Side-chain edits in a minibinder against Treponema Cas2

The starting design is an 89-residue minibinder that lays two helices across the strands and neighbouring loops of its target, the CRISPR-associated protein Cas2 from Treponema.

Target sequence, possibly a single domain: MFISVIIEPGGLDSGKMMVDILSRYGFQKIQRSCWESLKLNETELSALKKDLDRVTDYYDKIRIYQFPLNGLFVITEMKQKKWRKCCFNGTSRPKN

Starting binder: SRREIVQLATAVRYGFRGLPRERGKLILKGYARYRRFQGMSPEEARELVRQAAEVLAASGSPEARELAAMMLEVVEELKEEEAEEAASQ

Structure prediction before any mutation:
């Protein structure tokens, strides 16, 4: 699936660790703070989120755009160490 | 397909809030590249984005029209990039 990740590090240490994790998962840096993968599957994405959660803190922000495997667009956001997921079916406002 | 067009328009309308314009463009260009990697022609990938922009603009809100305008800029930028790539070969 297509995955775009935007990171906003709250500090240099967590920023370096997030970059190292994204690189390990084969993401390509497109611009500052914007990372892209064309090949990640759902299992790898779940593992990525766990690894990112382990190294981030309250001030780090992450937004993940998942473009469809099965016709759903998904946006996942981590902010204040809380993960929120929105799935889009084309006619509805996102669920909280 | 029509379903994908509407889904993309909805994702932009609600999921791109608060994004700097240039970051929204990068994500949409990345999606267009992904669809071409799956076998969609450059023209088809651009048309997908253009039709999603039309759906978004039809909602009528000023925010939706602004996002649709950003999407149309992506369509033109993709055209220019494709033409430049072809000319350099």
């Amino acid at each position: 699936m297509f995955i775009s990740v935007i990171i906003e590090p709250g500090g240099l240490d967590s920023g370096k660790m997030m970059v190292d994790i994204l690189s390990r998962y084969g993401f390509q840096k497109i611009q500052r703070s914007c990372w892209e993968s064309l090949k990640l599957n759902e299992t790898e994405l779940s593992a990525l989120k766990k690894d990112l959660d382990r190294v981030t803190d309250y001030y780090d922000k992450i937004r993940i755009y998942q473009f469809p495997l099965n016709g759903l667009f998904v946006i996942t956001e981590m902010k204040q160490k809380k993960w929120r997921k929105c799935c889009f079916n084309g006619t509805s406002r996102p669920k909280n | 397909s029509r379903r994908e067009i509407v889904q993309l328009a909805t994702a932009v309308r609600y999921g791109f809030r608060g994004l700097p314009r240039e970051r929204g463009k990068l994500i949409l260009k990345g999606y267009a590249r992904y669809r071409r990697f799956q076998g969609m022609s450059p023209e088809e990938a651009r048309e997908l984005v253009r039709q999603a922009a039309e759906v978004l603009a039809a909602s009528g809100s000023p925010e939706a029209r602004e996002l649709a305008a950003m999407m149309l800029e992506v369509v033109e930028e993709l055209k220019e990039e494709e033409a430049e790539e072809a000319a350099s070969q």

All structures and outcomes here are computed, and none has been confirmed by experiment.

On binder helix 1, Gln7, Leu8 and Ala11 gather around target Phe73, while Thr10, Ala11 and Tyr14 meet target Phe88, and Phe16 rests on target Tyr65. On helix 2, Ile27, Tyr31 and Tyr34 cover a largely hydrophobic surface that includes target Phe2, Leu38, Tyr65 and Phe67. Binder Arg33 forms a salt bridge with target Glu36. Each trial edits the binder and is compared with the running best, initially this design.

1. Under G30E and Y31F, predicted binding to the target is worse. Binder Gly30 only grazes target Phe2 and Glu36, and binder Tyr31 lies against target Phe2, Phe67 and Phe73. The variant cannot be placed reliably. A glutamate could crowd the surface and repel target Glu36, but that cannot be separated from the loss of the tyrosine hydroxyl.

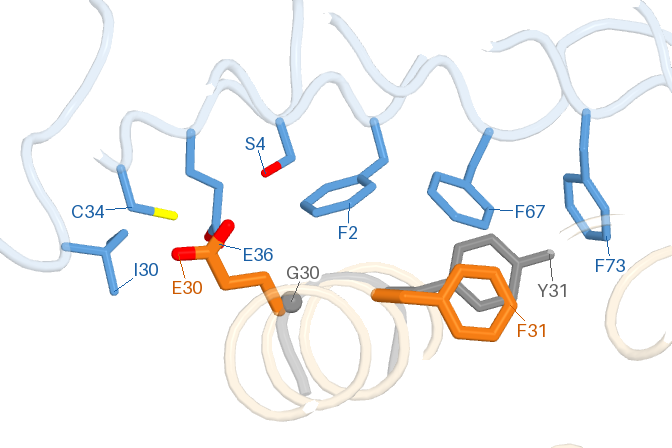
G30E and Y31F overlaid on the earlier pose, with old side chains gray, new ones orange and target residues, including Phe2, Glu36 and Phe67, blue. In every panel, a dashed line is a polar contact in that particular model; the text counts only contacts that most of the models share.

2. Swapping in R23D is predicted to leave an about equally good binder. Aspartate keeps the arginine's contact with target Ile6 and adds a hydrogen bond to target Ser33. Since reversing the charge matters so little, a positive residue seems unnecessary here. The edit is not kept.

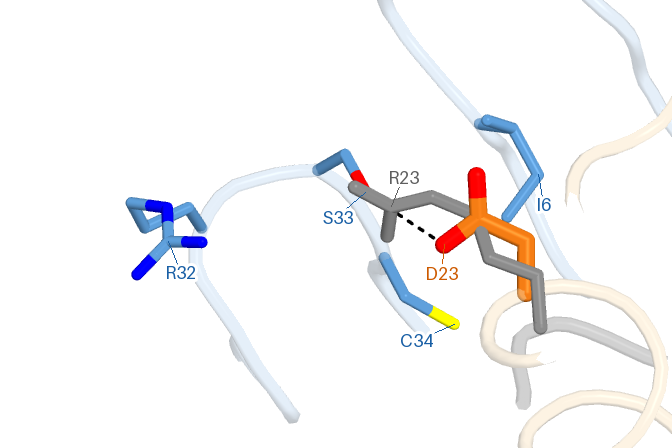
R23D with target Ile6, Arg32, Ser33 and Cys34.

3. Should T10S and F16L be made, recognition of the target is expected to continue much as before. Serine lacks threonine's methyl group and only brushes target Phe88, while leucine takes over the phenylalanine's contact with target Tyr65. Modest trimming at these sites appears tolerable, but the starting design remains the running best.

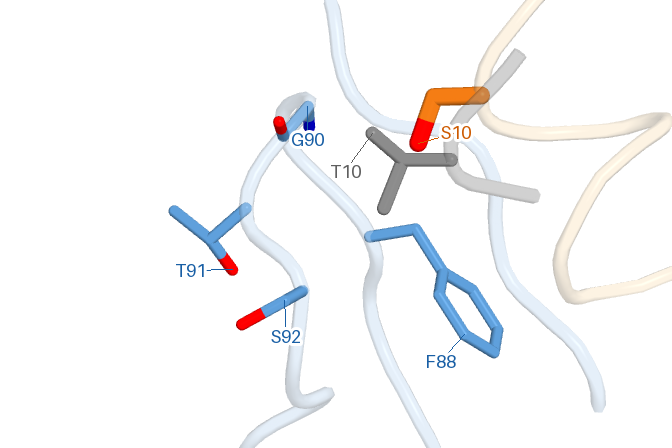
T10S near target Phe88 and Gly90.

4. If G30L were made, modelled binding would probably be compromised. Glycine sits close to target Phe2 and Glu36, and with leucine there no dependable bound arrangement emerges. Leucine is uncharged, so the simplest inference covering trial 1 too is that the helix passes too near the target to fit a large side chain.

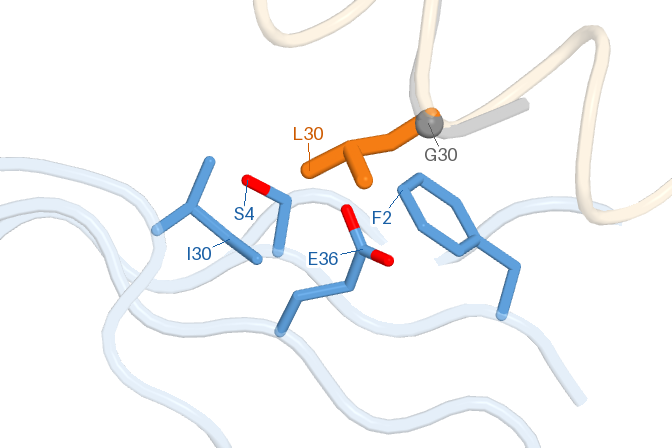
G30L overlaid on the earlier pose, beside target Phe2, Ser4, Ile30 and Glu36.

5. Under Y31N, computed binding is worse. The tyrosine ring spans target Phe2, Phe67 and Phe73, and a short polar amide is probably a poor substitute in such an aromatic patch. The variant's placement is too uncertain to say what asparagine touches.

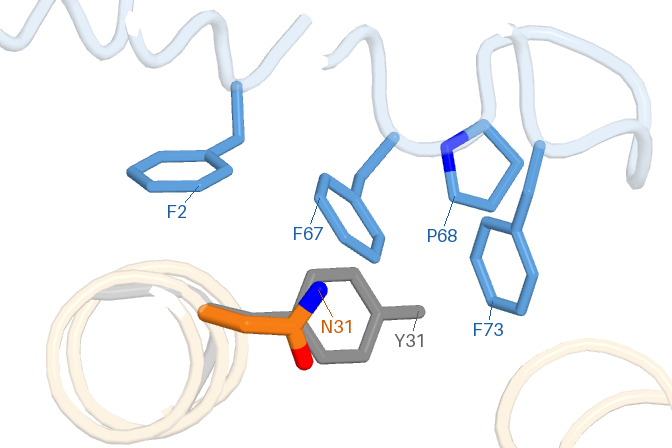
Y31N overlaid on the earlier pose, among target Phe2, Phe67 and Phe73.

6. Swapping in Q7H and Y14Q leaves predicted binding about as good as before. Histidine keeps the hydrogen bond to the backbone of target Gly71 and adds one to that of Phe73. Binder Gln14 gives up the tyrosine's contacts with target Phe88, Arg93 and Pro94. Gain and loss may cancel, or both may be small. Neither edit is carried forward.

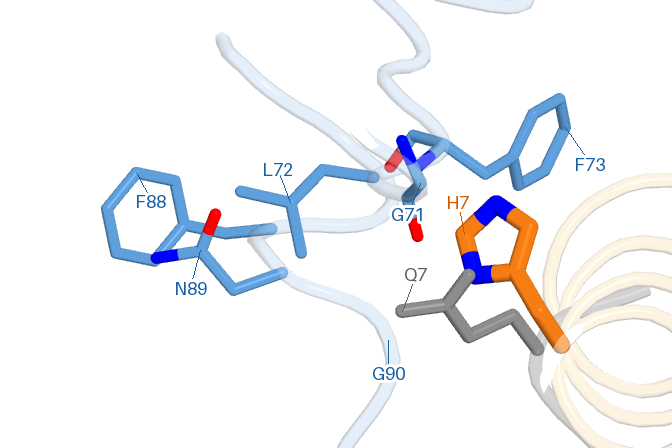
Q7H with target Gly71, Phe73 and Phe88.

7. Should Y34F and Q38Y be made, recognition is predicted to improve greatly. Binder Phe34 retains the tyrosine's contacts with target Met1, Phe2 and Leu38 and also reaches Pro68 and Leu69. Binder Gln38 has no lasting contact, whereas Tyr38 lies on target Leu69 and hydrogen bonds to the backbone of target Leu38. The two rings plausibly extend the interface over these hydrophobic loop residues, though their shares are not separated. This variant becomes the running best.

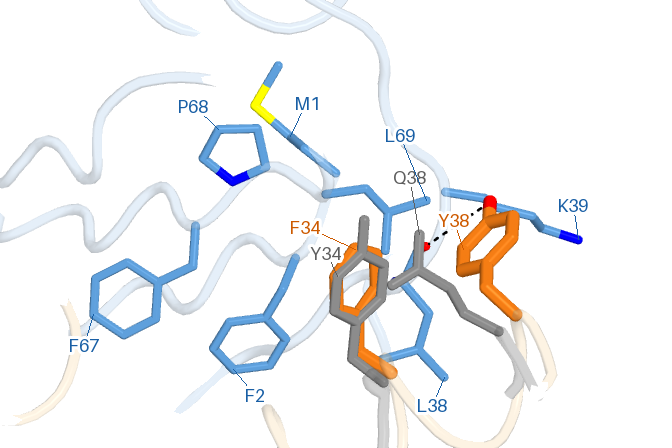
Y34F and Q38Y with target Met1, Phe2, Leu38, Pro68 and Leu69.

8. If L26A were made, modelled binding would probably be improved. In the running best, leucine touches target Ile30 and Gln31. Alanine touches only Gln31, but a backbone hydrogen bond appears between binder Glu22 and that same target residue. A smaller side chain may let the helix settle against the strand. L26A joins Y34F and Q38Y in the running best.

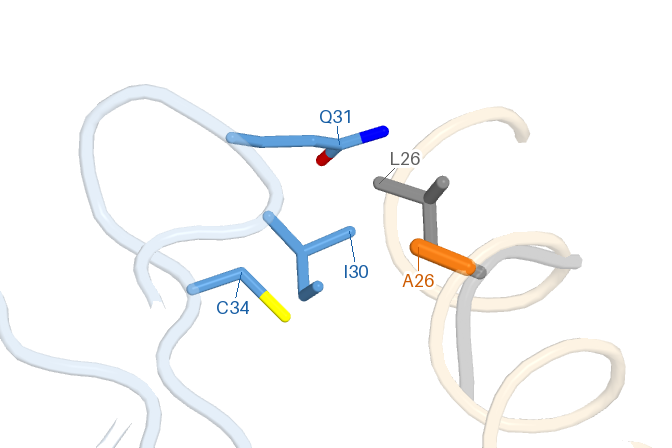
L26A facing target Ile30, Gln31 and Cys34.

9. Under Y14R and F16M, predicted binding is worse. The new side chains still meet target Phe88 and Tyr65, respectively, but backbone hydrogen bonds from binder Gln7 to target Phe73 and from binder Arg17 to target Arg63 disappear. Flexible chains may seat this region less well than rings do, although either edit could be responsible.

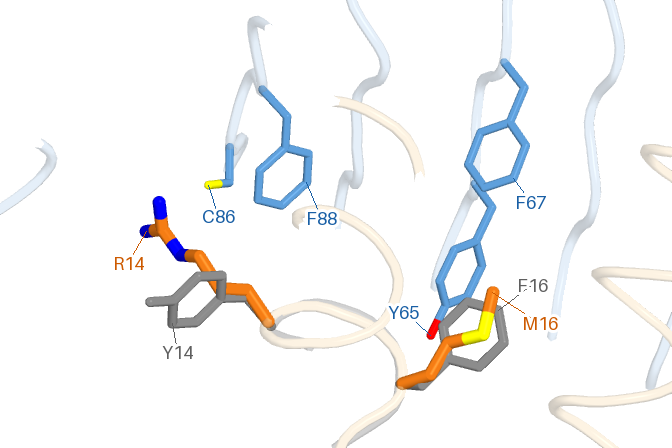
Y14R and F16M with target Tyr65, Phe67 and Phe88.

10. Swapping in L8A is expected to leave a weaker binder. Leucine rests against target Phe73, while alanine makes no consistent contact. The backbone hydrogen bond between binder Gly15 and target Arg63 also goes, as does the contact of binder Ile27 with target Phe2. This position seems to need enough nonpolar length to reach the ring.

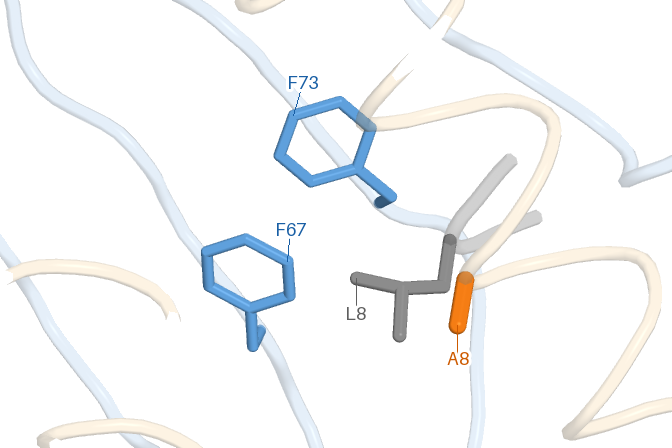
L8A beside target Phe67 and Phe73.

11. Should A11I and R23L be made, computed recognition will continue essentially unaltered. Binder Ala11 touches target Phe67, and isoleucine adds Phe73, Ile75 and Phe88. Binder Leu23 keeps target Ile6 and trades Cys34 for Gln31. Losses elsewhere, including the bond from binder Gly15 to target Arg63, may offset the extra packing. The running best is unchanged.

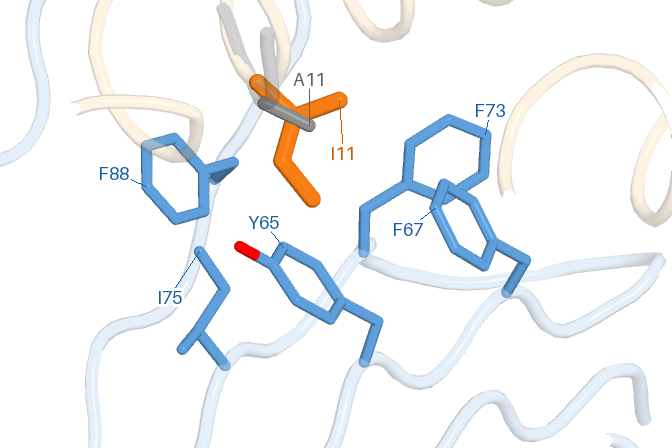
A11I among target Phe67, Phe73, Ile75 and Phe88.

12. If Y31L were made, predicted binding would probably suffer. Leucine holds on to target Phe2 and Phe67 but misses Phe73, whose backbone also loses its hydrogen bond with binder Gln7. Together with Y31N, this suggests that hydrophobicity alone is insufficient and that the tyrosine's reach matters.

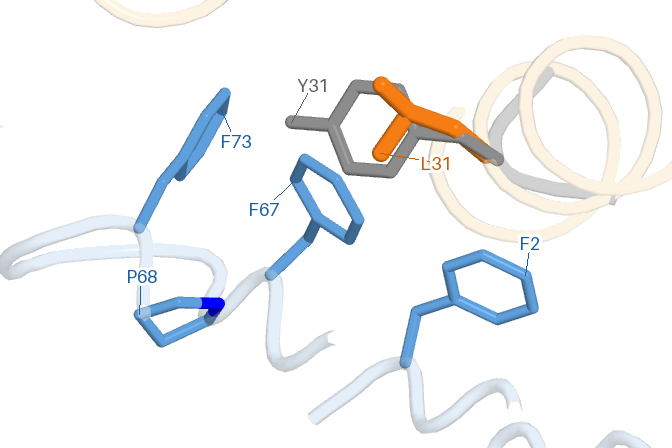
Y31L with target Phe2, Phe67 and Phe73.

13. Under A26S, modelled binding is worse. Alanine sits against target Gln31, while serine only skims it and its neighbours. Backbone hydrogen bonds from binder Gly15 and Arg17 to target Arg63 are lost too. With alanine ahead of both leucine and serine, the site appears to suit a small, nonpolar residue that favors a helix.

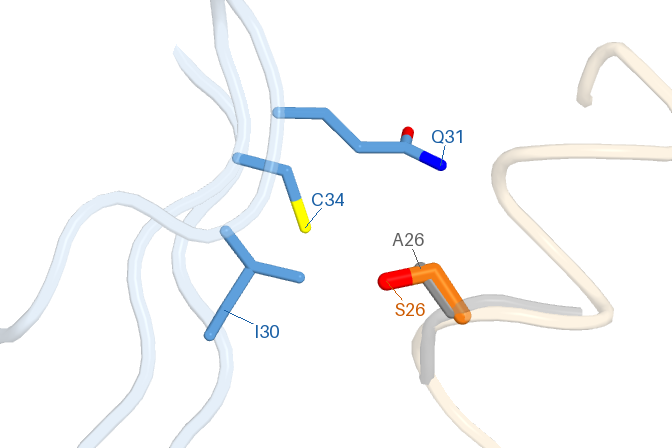
A26S facing target Ile30, Gln31 and Cys34.

14. Swapping in A11I and I27M is predicted to leave a weaker binder. Methionine keeps the isoleucine's contacts with target Ser4 and Tyr65 but exchanges Phe2 for Phe67. Binder Ile11 gains target Phe73, while binder Leu8 loses it and Gln7 loses its hydrogen bond there. A11I is tolerated in trial 11, so suspicion falls on I27M or on the combination.

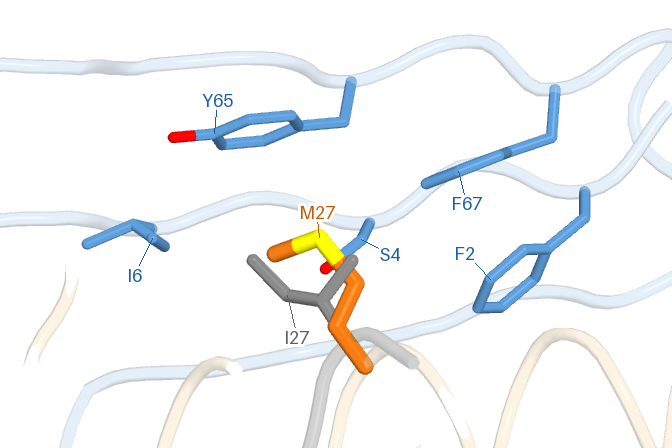
I27M with target Phe2, Ser4, Tyr65 and Phe67.

15. Should Y38A be made, recognition is expected to deteriorate. Alanine still touches target Leu69 but cannot supply the tyrosine's hydrogen bond to the backbone of target Leu38. This single edit indicates that binder Tyr38 contributes in its own right, presumably through its hydroxyl, its broad ring or both.

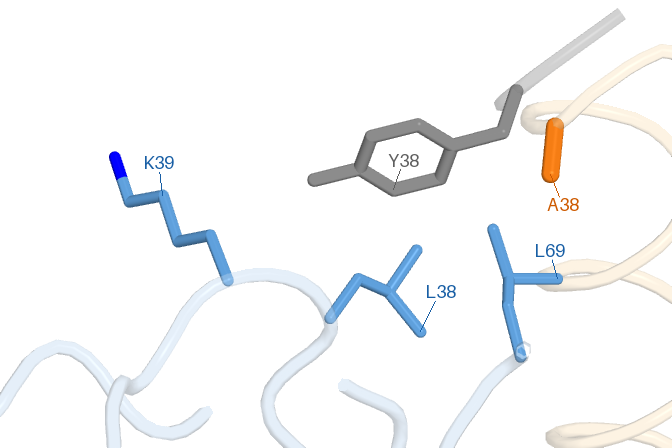
Y38A near target Leu38, Lys39 and Leu69.

16. If L8V and F34W were made, computed binding would probably be compromised. Valine still reaches target Phe73, and tryptophan keeps the phenylalanine's partners while bonding to the backbone of target Leu38. However, binder Tyr38 loses its own bond to that backbone, and the salt bridge from binder Arg33 to target Glu36 breaks. The larger ring may displace its neighbours, though the valine could also contribute.

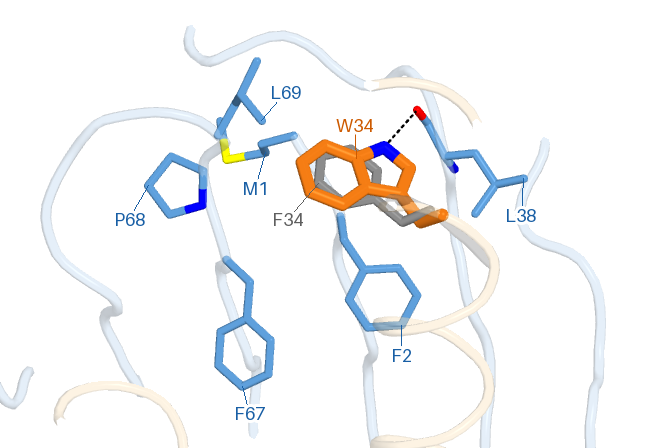
F34W with target Met1, Phe2, Leu38 and Leu69.

17. Under F16L and I27T, predicted binding is far worse. Both original residues touch target Tyr65, with binder Ile27 also covering target Phe2 and Ser4, and the variant has no trustworthy docked position. F16L is tolerated in trial 3, on a different background, which makes the smaller, more polar threonine the likelier cause.

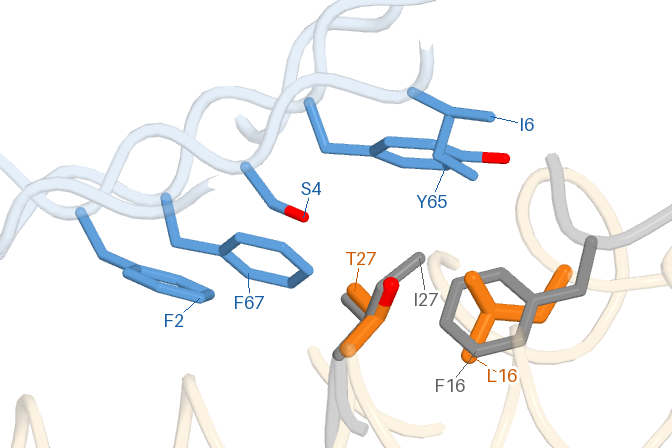
F16L and I27T with target Phe2, Ser4, Tyr65 and Phe67.

18. Swapping in I27M and Y38I is expected to leave a much weaker binder. Methionine again shifts from target Phe2 to Phe67, and binder Ile38 touches target Leu69 without the tyrosine's hydrogen bond. Binder Gln7 and Leu8 both lose hold of target Phe73. The setbacks suggested by trials 14 and 15 may be compounding here.

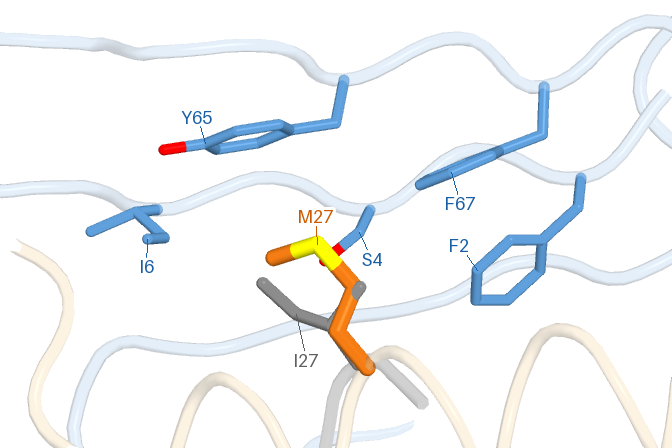
I27M beside target Phe2, Ser4, Ile6, Tyr65 and Phe67.

The best design overall is the one from trial 8, carrying L26A, Y34F and Q38Y. It is predicted to bind far better than the start, and its interface is modelled with confidence.

Final binder: SRREIVQLATAVRYGFRGLPRERGKAILKGYARFRRFYGMSPEEARELVRQAAEVLAASGSPEARELAAMMLEVVEELKEEEAEEAASQ

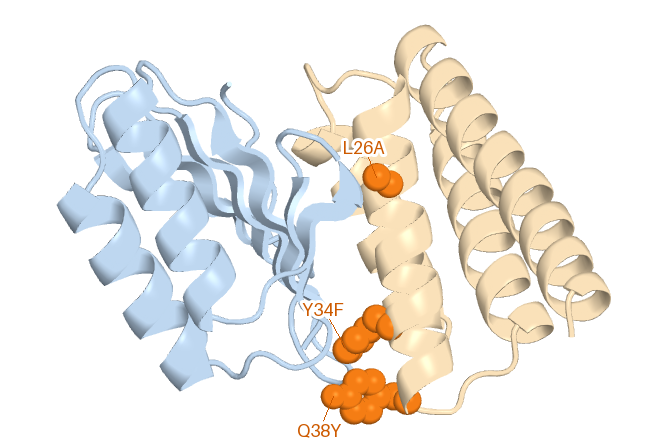
The final complex, with the target pale blue, the binder pale orange and the side chains from L26A, Y34F and Q38Y as orange spheres.

For this target, the predictions favor close nonpolar cover of its aromatic face. Binder Tyr31 spans target Phe2, Phe67 and Phe73, with binder Leu8 also reaching Phe73, and shortening either is unfavorable. Isoleucine looks preferable to methionine or threonine at binder position 27, although that evidence comes from paired edits. Further along helix 2, the favored pair is Phe34 with Tyr38, which covers target Leu38 and Leu69 and supplies a hydrogen bond to the target backbone.

Where helix 2 runs close to the strands, the predictions favor small residues: alanine at binder position 26 and glycine at 30. Avoid bulk at either, and serine at 26. Tryptophan at 34, or arginine at 14 with methionine at 16, also deserves caution, though none is tested alone. Binder positions 7, 10, 11 and 23 appear more forgiving, and extra contacts there bring no clear predicted gain in the variants tried.